# Editing a Minibinder Against a DegV Family Protein

The target is a DegV family protein from Candidatus Nealsonbacteria bacterium CG_4_9_14_3_um_filter_37_29.

Target sequence: MASAPEGLLAIRAGKLIREGKNLEEIVKTLENLREKAKLFGFLETTYWVEKIGRMSHWQGKAFGILKGLGVQPMIGIKKGKVSLTGFNFWTKDIFEALFHQLRHEAKKQKIRVGINYTDNIELAYRLKEKVEKELKTEVAFVSLVPPIVGANSGPGTLLAGCIPTD

Starting binder sequence: EKIYRQVFKFNADEPVNVFYDEDTHTITIEQKNYTIIINVDTGDVTETGDGGESPSSKKRKLDASKMTIKKISYKDGKLTIIYTKN

The two are predicted to dock like this:
Amino acid sequence: MASAPEGLLAIRAGKLIREGKNLEEIVKTLENLREKAKLFGFLETTYWVEKIGRMSHWQGKAFGILKGLGVQPMIGIKKGKVSLTGFNFWTKDIFEALFHQLRHEAKKQKIRVGINYTDNIELAYRLKEKVEKELKTEVAFVSLVPPIVGANSGPGTLLAGCIPTD
Amino acid sequence: EKIYRQVFKFNADEPVNVFYDEDTHTITIEQKNYTIIINVDTGDVTETGDGGESPSSKKRKLDASKMTIKKISYKDGKLTIIYTKN
């Protein structure tokens, strides 16, 4: 399953192996990074309902408040759970939504990015260029979204994942 | 119960971005030089900058009393917060 966060973890694993780290060190590092990994995208609500646990009390309050703005919720995955960790206000443009979300994350800490696309590789590479140039942030790969995620994402869309860098 | 409203003016020519932070329970609504932060736990609203222009280093709260935020709406650069007081 090659979602953007999983791809980023796999690339880090390869680096740790080349550095001569032992298995215990590699597993510990990857498990820590997995807990911090995030995935952003516009996905069908029914898909997310099937994959998520309960929203937290505060996520529910925030969503209730923000519905009045007409925002499109951008569902994220954190620690293997779906959560409302990113909203993009006033836009249905996936390119702008992901760029602004990645900028928000990059302000918090240095990150590395991976991009998935459904059928528009050109748009994915445009996002990569903008992220690398404007955020000074490495995009480690651009790849097709996994089939099950793609079936629930719709045509012409993108997803982006990130992990902290060490 | 009584319904109150507070209005914040954004620059209508710039995009407004909205984020939620689960670690702090805050909603951030921002432009380049103007930011509103809403704590959904306490109802506190913090304003930074000076809408539409260069930021002043102003920092102010909406109200010292406990509030329940009911709804936020945005139209033509005007952010409106609807709330009740406990």
């Amino acid at each position: 399953m090659a979602s953007a966060p999983e791809g980023l973890l796999a690339i880090r694993a390869g680096k740790l192996i080349r550095e001569g780290k032992n298995l215990e060190e590699i597993v510990k590092t990857l498990e820590n990074l997995r807990e911090k990994a995030k995935l952003f995208g516009f996905l069908e609500t029914t898909y997310w309902v099937e994959k998520i646990g309960r929203m937290s009390h505060w996520q529910g309050k925030a969503f209730g408040i923000l519905k009045g703005l007409g925002v499109q919720p951008m569902i994220g995955i954190k620690k293997g759970k779906v959560s409302l960790t990113g909203f993009n206000f006033w836009t249905k443009d996936i390119f702008e939504a992901l760029f602004h979300q990645l900028r928000h994350e990059a302000k918090k800490q240095k990150i590395r990015v991976g991009i998935n696309y459904t059928d528009n590789i050109e748009l994915a590479y445009r996002l990569k260029e903008k992220v690398e140039k404007e955020l000074k942030t490495e995009v480690a790969f651009v790849s097709l979204v996994p089939p099950i995620v793609g079936a629930n994402s719709g045509p012409g869309t993108l997803l982006a994942g990130c992990i902290p860098t060490d | 119960e009584k319904i109150y409203r507070q209005v914040f003016k954004f620059n209508a020519d710039e995009p407004v971005n909205v984020f939620y932070d689960e670690d702090t329970h805050t909603i951030t609504i921002e432009q380049k030089n103007y930011t509103i932060i809403i704590n959904v736990d306490t109802g506190d609203v913090t304003e930074t900058g000076d809408g539409g222009e260069s930021p002043s280093s102003k920092k102010r709260k909406l109200d010292a009393s406990k509030m329940t935020i009911k709804k936020i709406s945005y139209k033509d650069g005007k952010l409106t917060i609807i709330y009740t007081k406990n």

All structures and effects on binding described here are computed, and none has been tested by experiment.

## The binder's second strand and nearby loops

The combination F19D, D21T and E22K, applied to the starting binder, yields a looser predicted binder. The model cannot place this mutant reliably. Binder Phe19 originally rests against target His100, Gln101 and His104, while Glu22 hydrogen-bonds to target Ser56. Replacing a ring with a carboxylate and reversing a charge may disturb both sites, so the starting design remains the current lead.

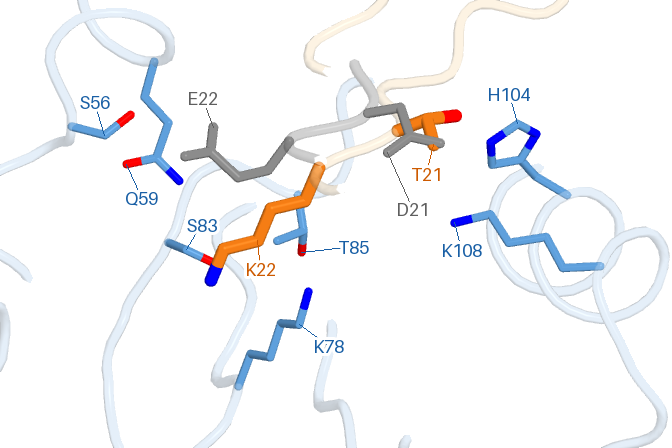
E22K and D21T are overlaid on the earlier pose near target Ser56, Gln59 and Lys108, with old side chains gray, new ones orange and target residues blue. The close-ups each come from a single predicted structure, whose polar contacts are dashed; the text counts only contacts that most of the models share.

The short version for N17Q, H25F and D41W: binding is predicted to be worse. In the current lead, Asn17 touches target His100, and His25 and Asp41 lie against target Trp58. All three replacements are larger and might crowd these surfaces, but no dependable complex emerges to show this.

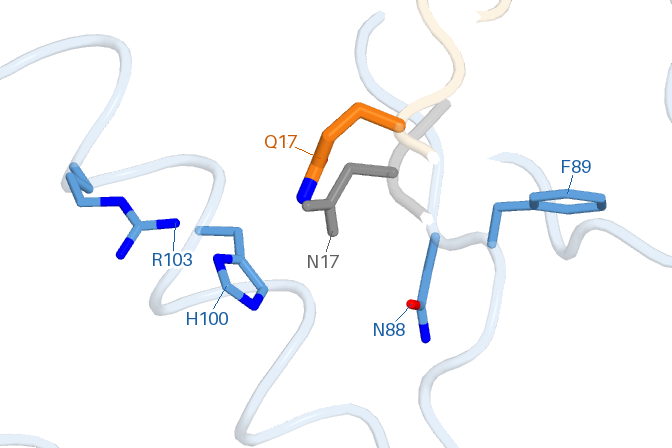
N17Q is shown with target Asn88, Phe89, His100 and Arg103.

The V18S, F19S and Y20L form of the binder is predicted to grip the target far more tightly. Binder Val18 touched target Leu66 and Phe89, whereas Ser18 lies against target Phe87 and hydrogen-bonds to its backbone. Binder Ser19 gives up the helix contacts of Phe19. Where Tyr20 met target Gln59, Ala62 and Phe87, Leu20 nestles among target Trp58, Phe63 and Leu84 through Phe87, making a main-chain hydrogen bond with Thr85.

Smaller side chains plausibly let the binder's strand approach the target's strand closely enough to pair, although no edit can be credited alone. This mutant becomes the current lead, and all three edits carry forward.

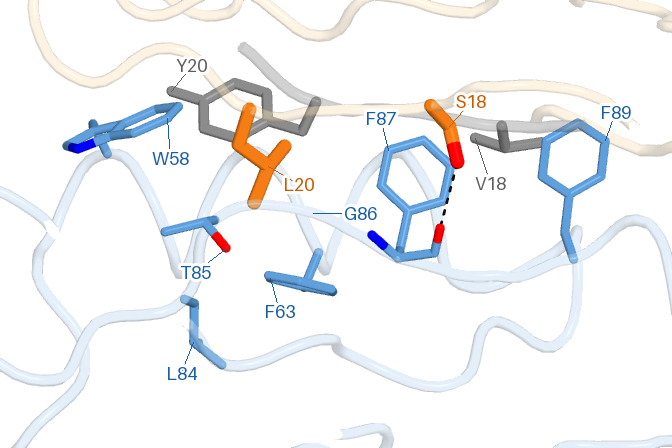
Y20L and V18S are shown with target Trp58, Phe63, Leu84, Thr85 and Phe87.

Calculations indicate that D21Y, D41N and L79F disfavor complex formation. Binder Phe79 reaches target Leu69 and Phe89, where leucine only grazed Leu69, while Tyr21 and Asn41 stay peripheral. Meanwhile, binder Leu20 loses target Gly86, and Asp23 loses its salt bridges to target Lys78 and Lys79. These losses need not be the cause, but the added hydrophobic contact brings no net gain.

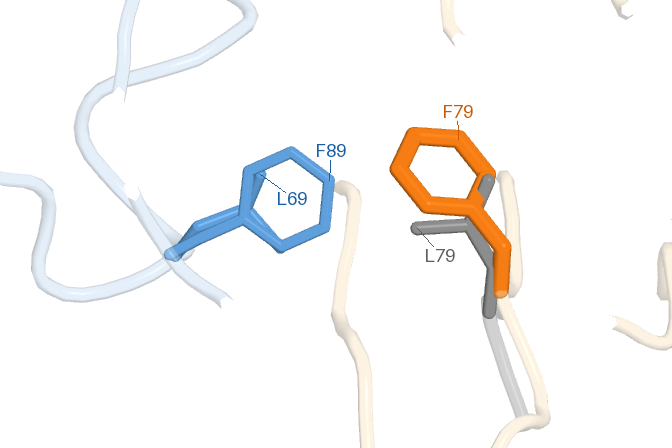
L79F is shown with target Leu69 and Phe89.

Under E22W, D41E and Y74D, the predicted affinity moves sharply downward. The current lead sets Glu22 against target Trp58 and Tyr74 against target Phe89, whereas the mutant has no trustworthy placement. Aspartate would be a poor partner for a phenyl ring, since burying a charge costs hydration, and tryptophan may be too large for position 22.

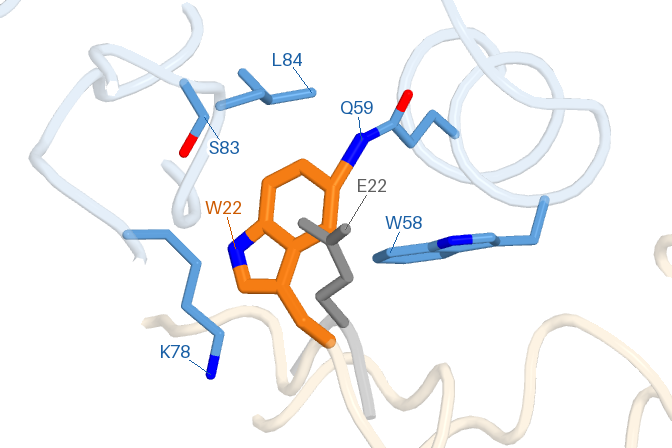
E22W is shown with target Trp58, Gln59, Lys78 and Leu84.

According to the prediction, the S18N, E22T and D23N mutant binds far worse than the current lead. Binder Asn18 keeps the hydrogen bond to the backbone of target Phe87, and Thr22 still touches target Trp58. Neutral Asn23, however, cannot form the salt bridges to target Lys78 and Lys79, and binder Leu20 loses target Phe63. With so much preserved, the contacts do not fully explain a drop this large.

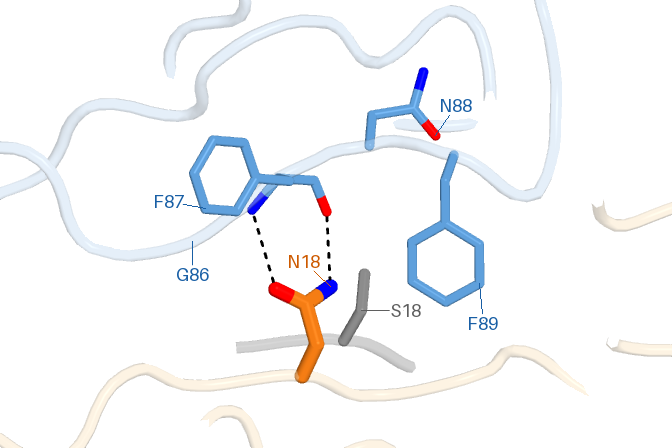
S18N is shown with target Gly86, Phe87, Asn88 and Phe89.

## The target's helical surface and adjoining strand

The set E14R, I27V and I72F, applied to the current lead, yields a much looser binder in the model. Binder Ile27 spans target Ala62, Leu66 and Phe87, but the shorter valine only brushes Ala62. Binder Phe72 keeps target Ile65 while losing both the packing and the main-chain hydrogen bond that Ile72 makes with target Leu69. Position 14 stays marginal, so the likelier cause is a poorer fit at the two isoleucine sites.

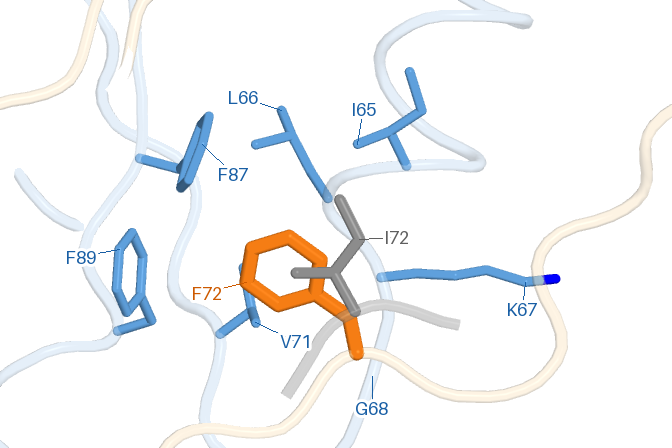
I72F is shown near target Ile65, Leu66 and Gly68, with the old binder overlaid on the new pose.

For S18V, L20Y and T26S, the forecast in brief is much worse binding. Two of these edits restore starting residues, and the binder shifts on the target. Val18 touches target Trp90 instead of bonding to Phe87. Binder Tyr20 meets target Trp58, Ala62 and Leu84 but lacks the main-chain bond to Thr85, consistent with a large ring holding the strands apart.

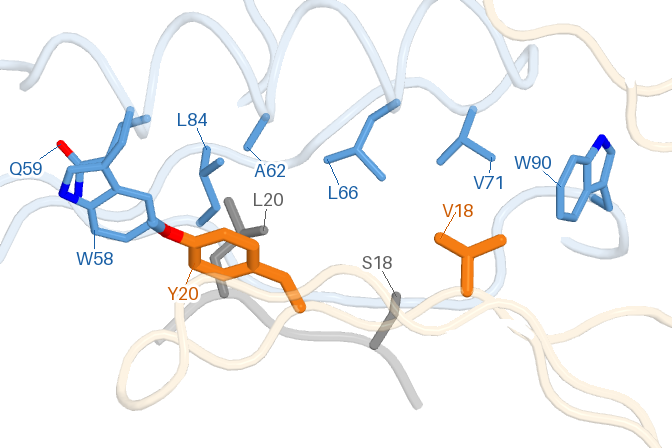
L20Y and S18V are shown with target Trp58, Ala62, Leu84 and Trp90.

The H25Y, I69T and Y74N form is expected to grip the target far less tightly. Its position on the target is uncertain. In the current lead, His25 lies on target Trp58, Ile69 skims target Ile65, and Tyr74 meets target Phe89. A small polar residue again replaces Tyr74, which suggests that its ring matters, although the other edits may contribute.

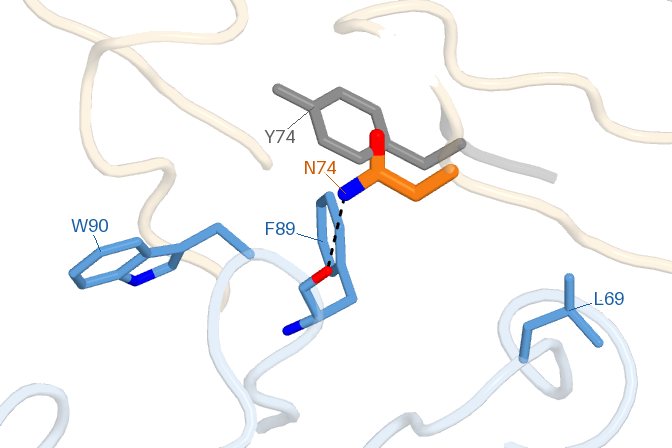
Y74N is shown with target Leu69, Phe89 and Trp90.

Calculations indicate that S18F, L20K and H25L strongly disfavor complex formation. No convincing bound arrangement is found, so only the old contacts offer clues. Binder Phe18 lacks the hydroxyl that serine offers the backbone of target Phe87, and Lys20 would bring a charge into the nonpolar site lined by target Trp58, Phe63 and Leu84. The binder's contact between His25 and target Trp58 is also put at risk.

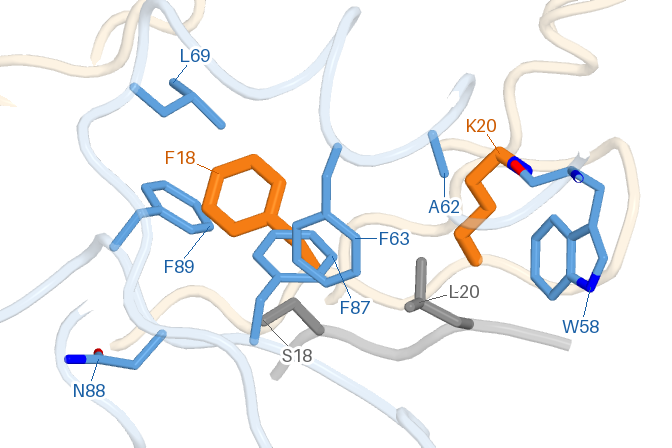
L20K and S18F are overlaid on the earlier pose near target Trp58, Phe63, Phe87 and Phe89.

## Around target Trp58

Under D21I, T26S and G43K, the predicted affinity moves upward. The edited residues hardly engage: binder Ile21 and Ser26 graze target Trp58, as their predecessors did, and Lys43 just reaches target Ile65. Elsewhere, binder Asn17 gains a hydrogen bond to target Gln101, Ser18 adds a main-chain bond with target Phe87, and Ile69 settles against target Ile65.

The benefit therefore seems indirect, perhaps a small adjustment of the binder's sheet. It comes despite the loss of the Asp23 salt bridges and of Leu20's contact with target Gly86, so neither appears essential. This mutant becomes the current lead, and its three edits carry forward.

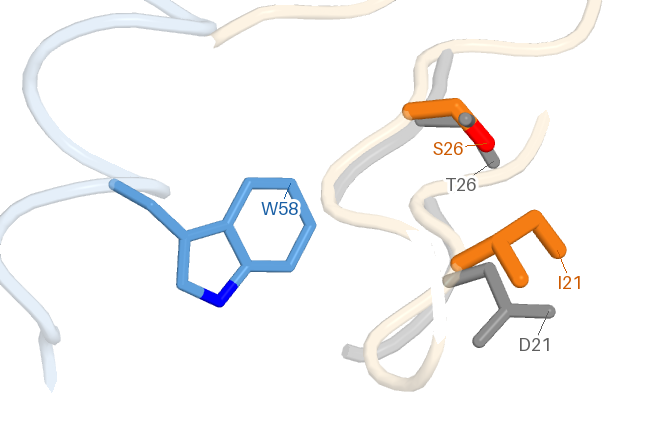
D21I and T26S are shown with target Trp58.

According to the prediction, the L20F, E22V and H25L mutant binds far worse than the current lead. Binder Leu20, Glu22 and His25 all touch target Trp58, and Glu22 also hydrogen-bonds to it. The mutant adopts a different pose in which none of the replacements keeps a lasting contact. Hydrophobicity alone apparently cannot substitute for shape and polar pairing around this indole.

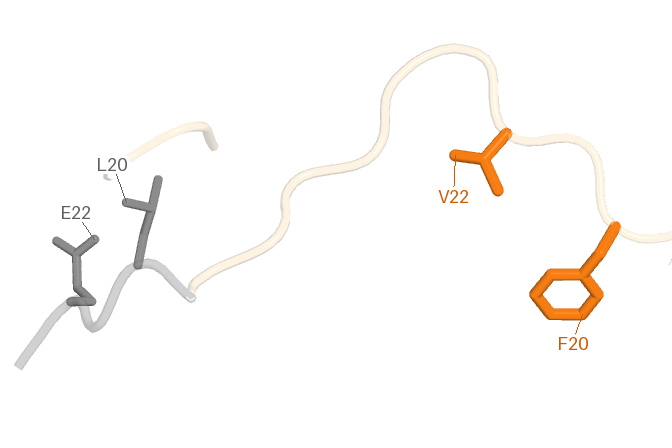
L20F and E22V are shown with the old binder overlaid on the new pose and no target residue near enough to draw.

Together, P15N, L20Y and I27L yield a much looser predicted binder. Binder Pro15 rests on target Trp90 and His100, whereas Asn15 only skims His100 and Arg103. Binder Leu27 loses target Ala62, and Tyr20 again lacks the bond to target Thr85. Backbone bonds from binder Val16 to target Trp90 and from Ser18 to target Phe87 also vanish, suggesting that the pairing loosens along the whole strand.

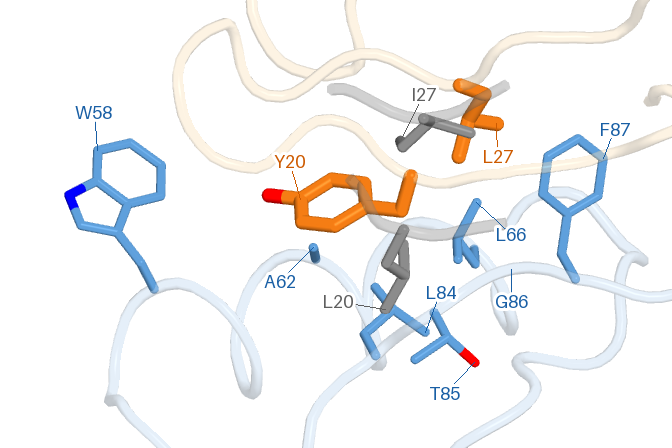
L20Y and I27L are shown with target Ala62, Leu66, Leu84, Thr85 and Phe87.

## Around target Phe87, Phe89 and Trp90

The short version for S18W, I27V and I72Y: much worse binding is expected. Binder Trp18 leaves target Phe87 for Leu66, Leu69 and Val71, giving up the hydrogen bonds of Ser18. Binder Val27 also loses target Phe87, and Tyr72 keeps its packing but drops the main-chain bond to target Leu69. The new nonpolar contacts seem a poor exchange for these bonds.

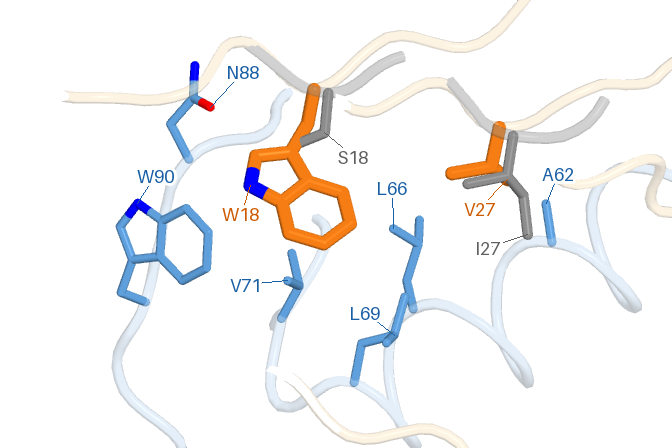
S18W and I27V are shown near target Ala62, Leu66, Leu69 and Val71, with the old binder overlaid on the new pose.

The E14K, N17E and Y74M form is computed to hold the target far less tightly. The model does not settle on a complex. Binder Glu14 is only at the fringe of target Trp90, so more plausible causes are disruption of the bond from Asn17 to target Gln101 and replacement of the flat Tyr74 ring with a flexible chain beside target Phe89.

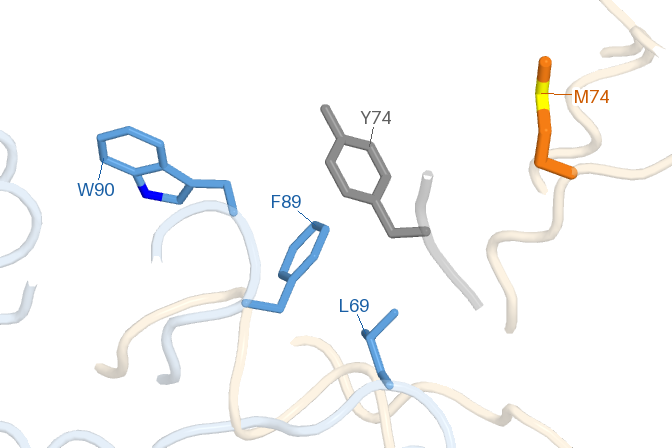
Y74M is overlaid on the earlier pose near target Leu69, Phe89 and Trp90.

Calculations indicate that S18V, S19T and I72L weigh heavily against complex formation. Binder Val18 keeps the main-chain bond with target Phe87 and adds contact with Phe89, but has no hydroxyl to donate. Binder Thr19 remains marginal, while Leu72 loses the main-chain bond to target Leu69. Binder Val16 also loses its bond to target Trp90, so even conservative edits may displace the backbone.

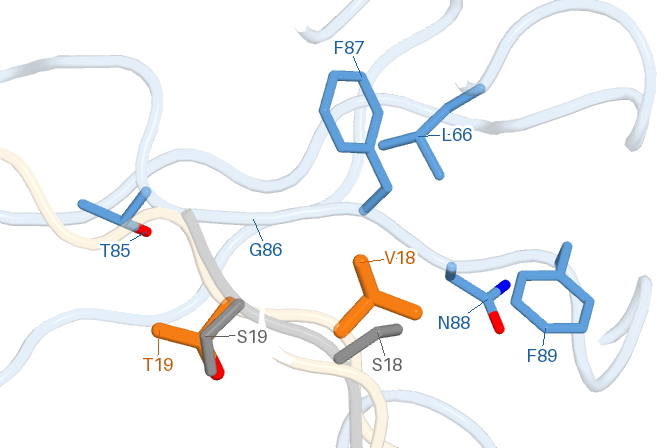
S18V and S19T are shown with target Thr85, Gly86, Phe87 and Phe89.

Under S18V, I21D and S54T, the predicted affinity hardly moves, and the current lead is retained. Binder Val18 again trades the hydroxyl bond for contact with target Phe89. Binder Asp21 grazes target Trp58, and Thr54 makes no lasting contact. Because valine is tolerated here, the preceding mutant's decline more likely involves S19T or I72L. The result also argues against crediting Ile21 alone for the earlier gain.

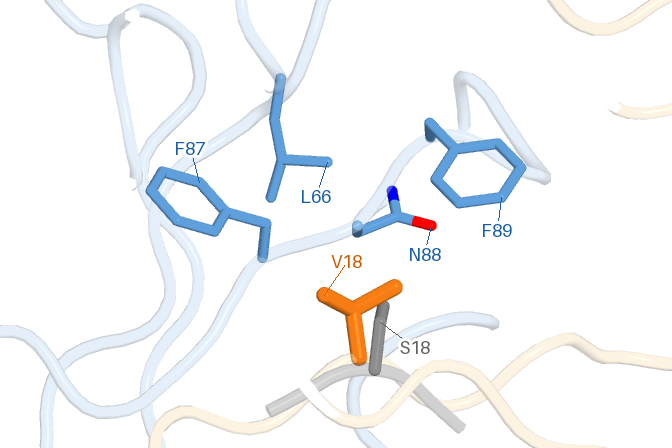
S18V is shown with target Leu66, Phe87, Asn88 and Phe89.

According to the prediction, the E14D, P15S and Y74L mutant binds far worse than the current lead. It cannot be positioned with confidence. Serine removes the rigid proline ring that lies against target Trp90 and His100, and leucine may not reproduce the aromatic contact of Tyr74 with target Phe89. The separate effects cannot be told apart.

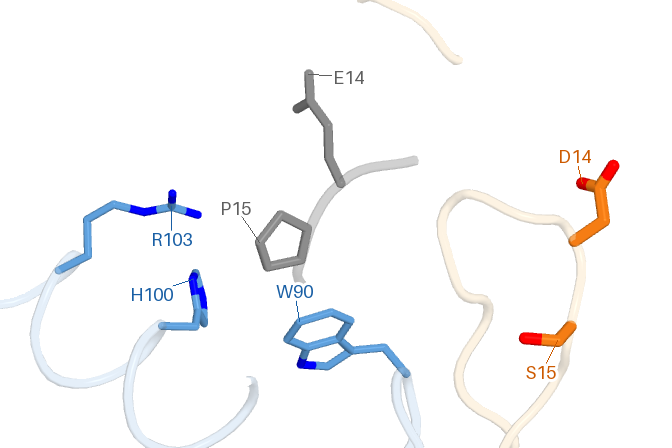
E14D and P15S are overlaid on the earlier pose near target Trp90, His100 and Arg103.

## The interface as a whole

The best design carries V18S, F19S, Y20L, D21I, T26S and G43K. It is predicted to bind far better than the starting design, and its interface is modeled with confidence.

Final binder sequence: EKIYRQVFKFNADEPVNSSLIEDTHSITIEQKNYTIIINVDTKDVTETGDGGESPSSKKRKLDASKMTIKKISYKDGKLTIIYTKN

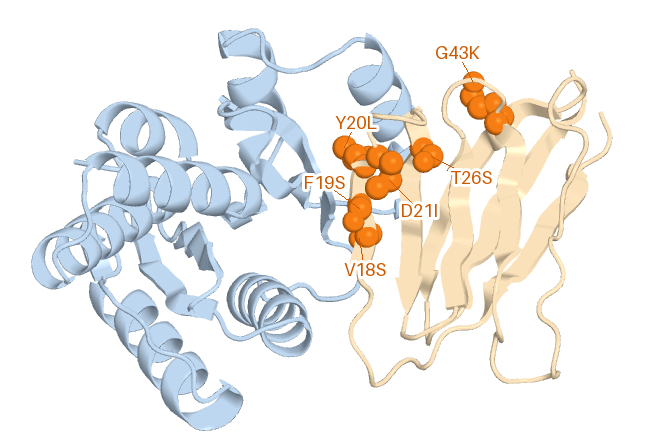
The final complex is shown with the target pale blue, the binder pale orange and side chains that differ from the start as orange spheres.

The predictions favor a binder strand that pairs with the target's strand, with backbone bonds from binder positions 18 and 20 to target Phe87 and Thr85, extended by a bond from Val16 to target Trp90. Leucine suits the hydrophobic site at position 20. Position 18 favors a small residue, either serine or, in some settings, valine, and serine is the best-supported choice at 19.

Around this strand, the models favor binder Ile27 against target Ala62, Leu66 and Phe87, and binder Ile72 against target Ile65 and Leu69. The target's aromatic residues each have partners on the binder: Glu22 and His25 for Trp58, Tyr74 for Phe89, and Pro15 for Trp90. Binder Asn17 adds a polar link to target Gln101, while the salt bridges from binder Asp23 appear dispensable.

The predictions disfavor mutants with aromatic residues at binder positions 18 or 20, lysine at 20, replacements for Ile27 or Ile72, or loss of the rings of Pro15 and Tyr74. Because the edits come in groups, each preference is an inference. Taken together, they favor side chains that cover the target's nonpolar surface while leaving the two backbones room to meet.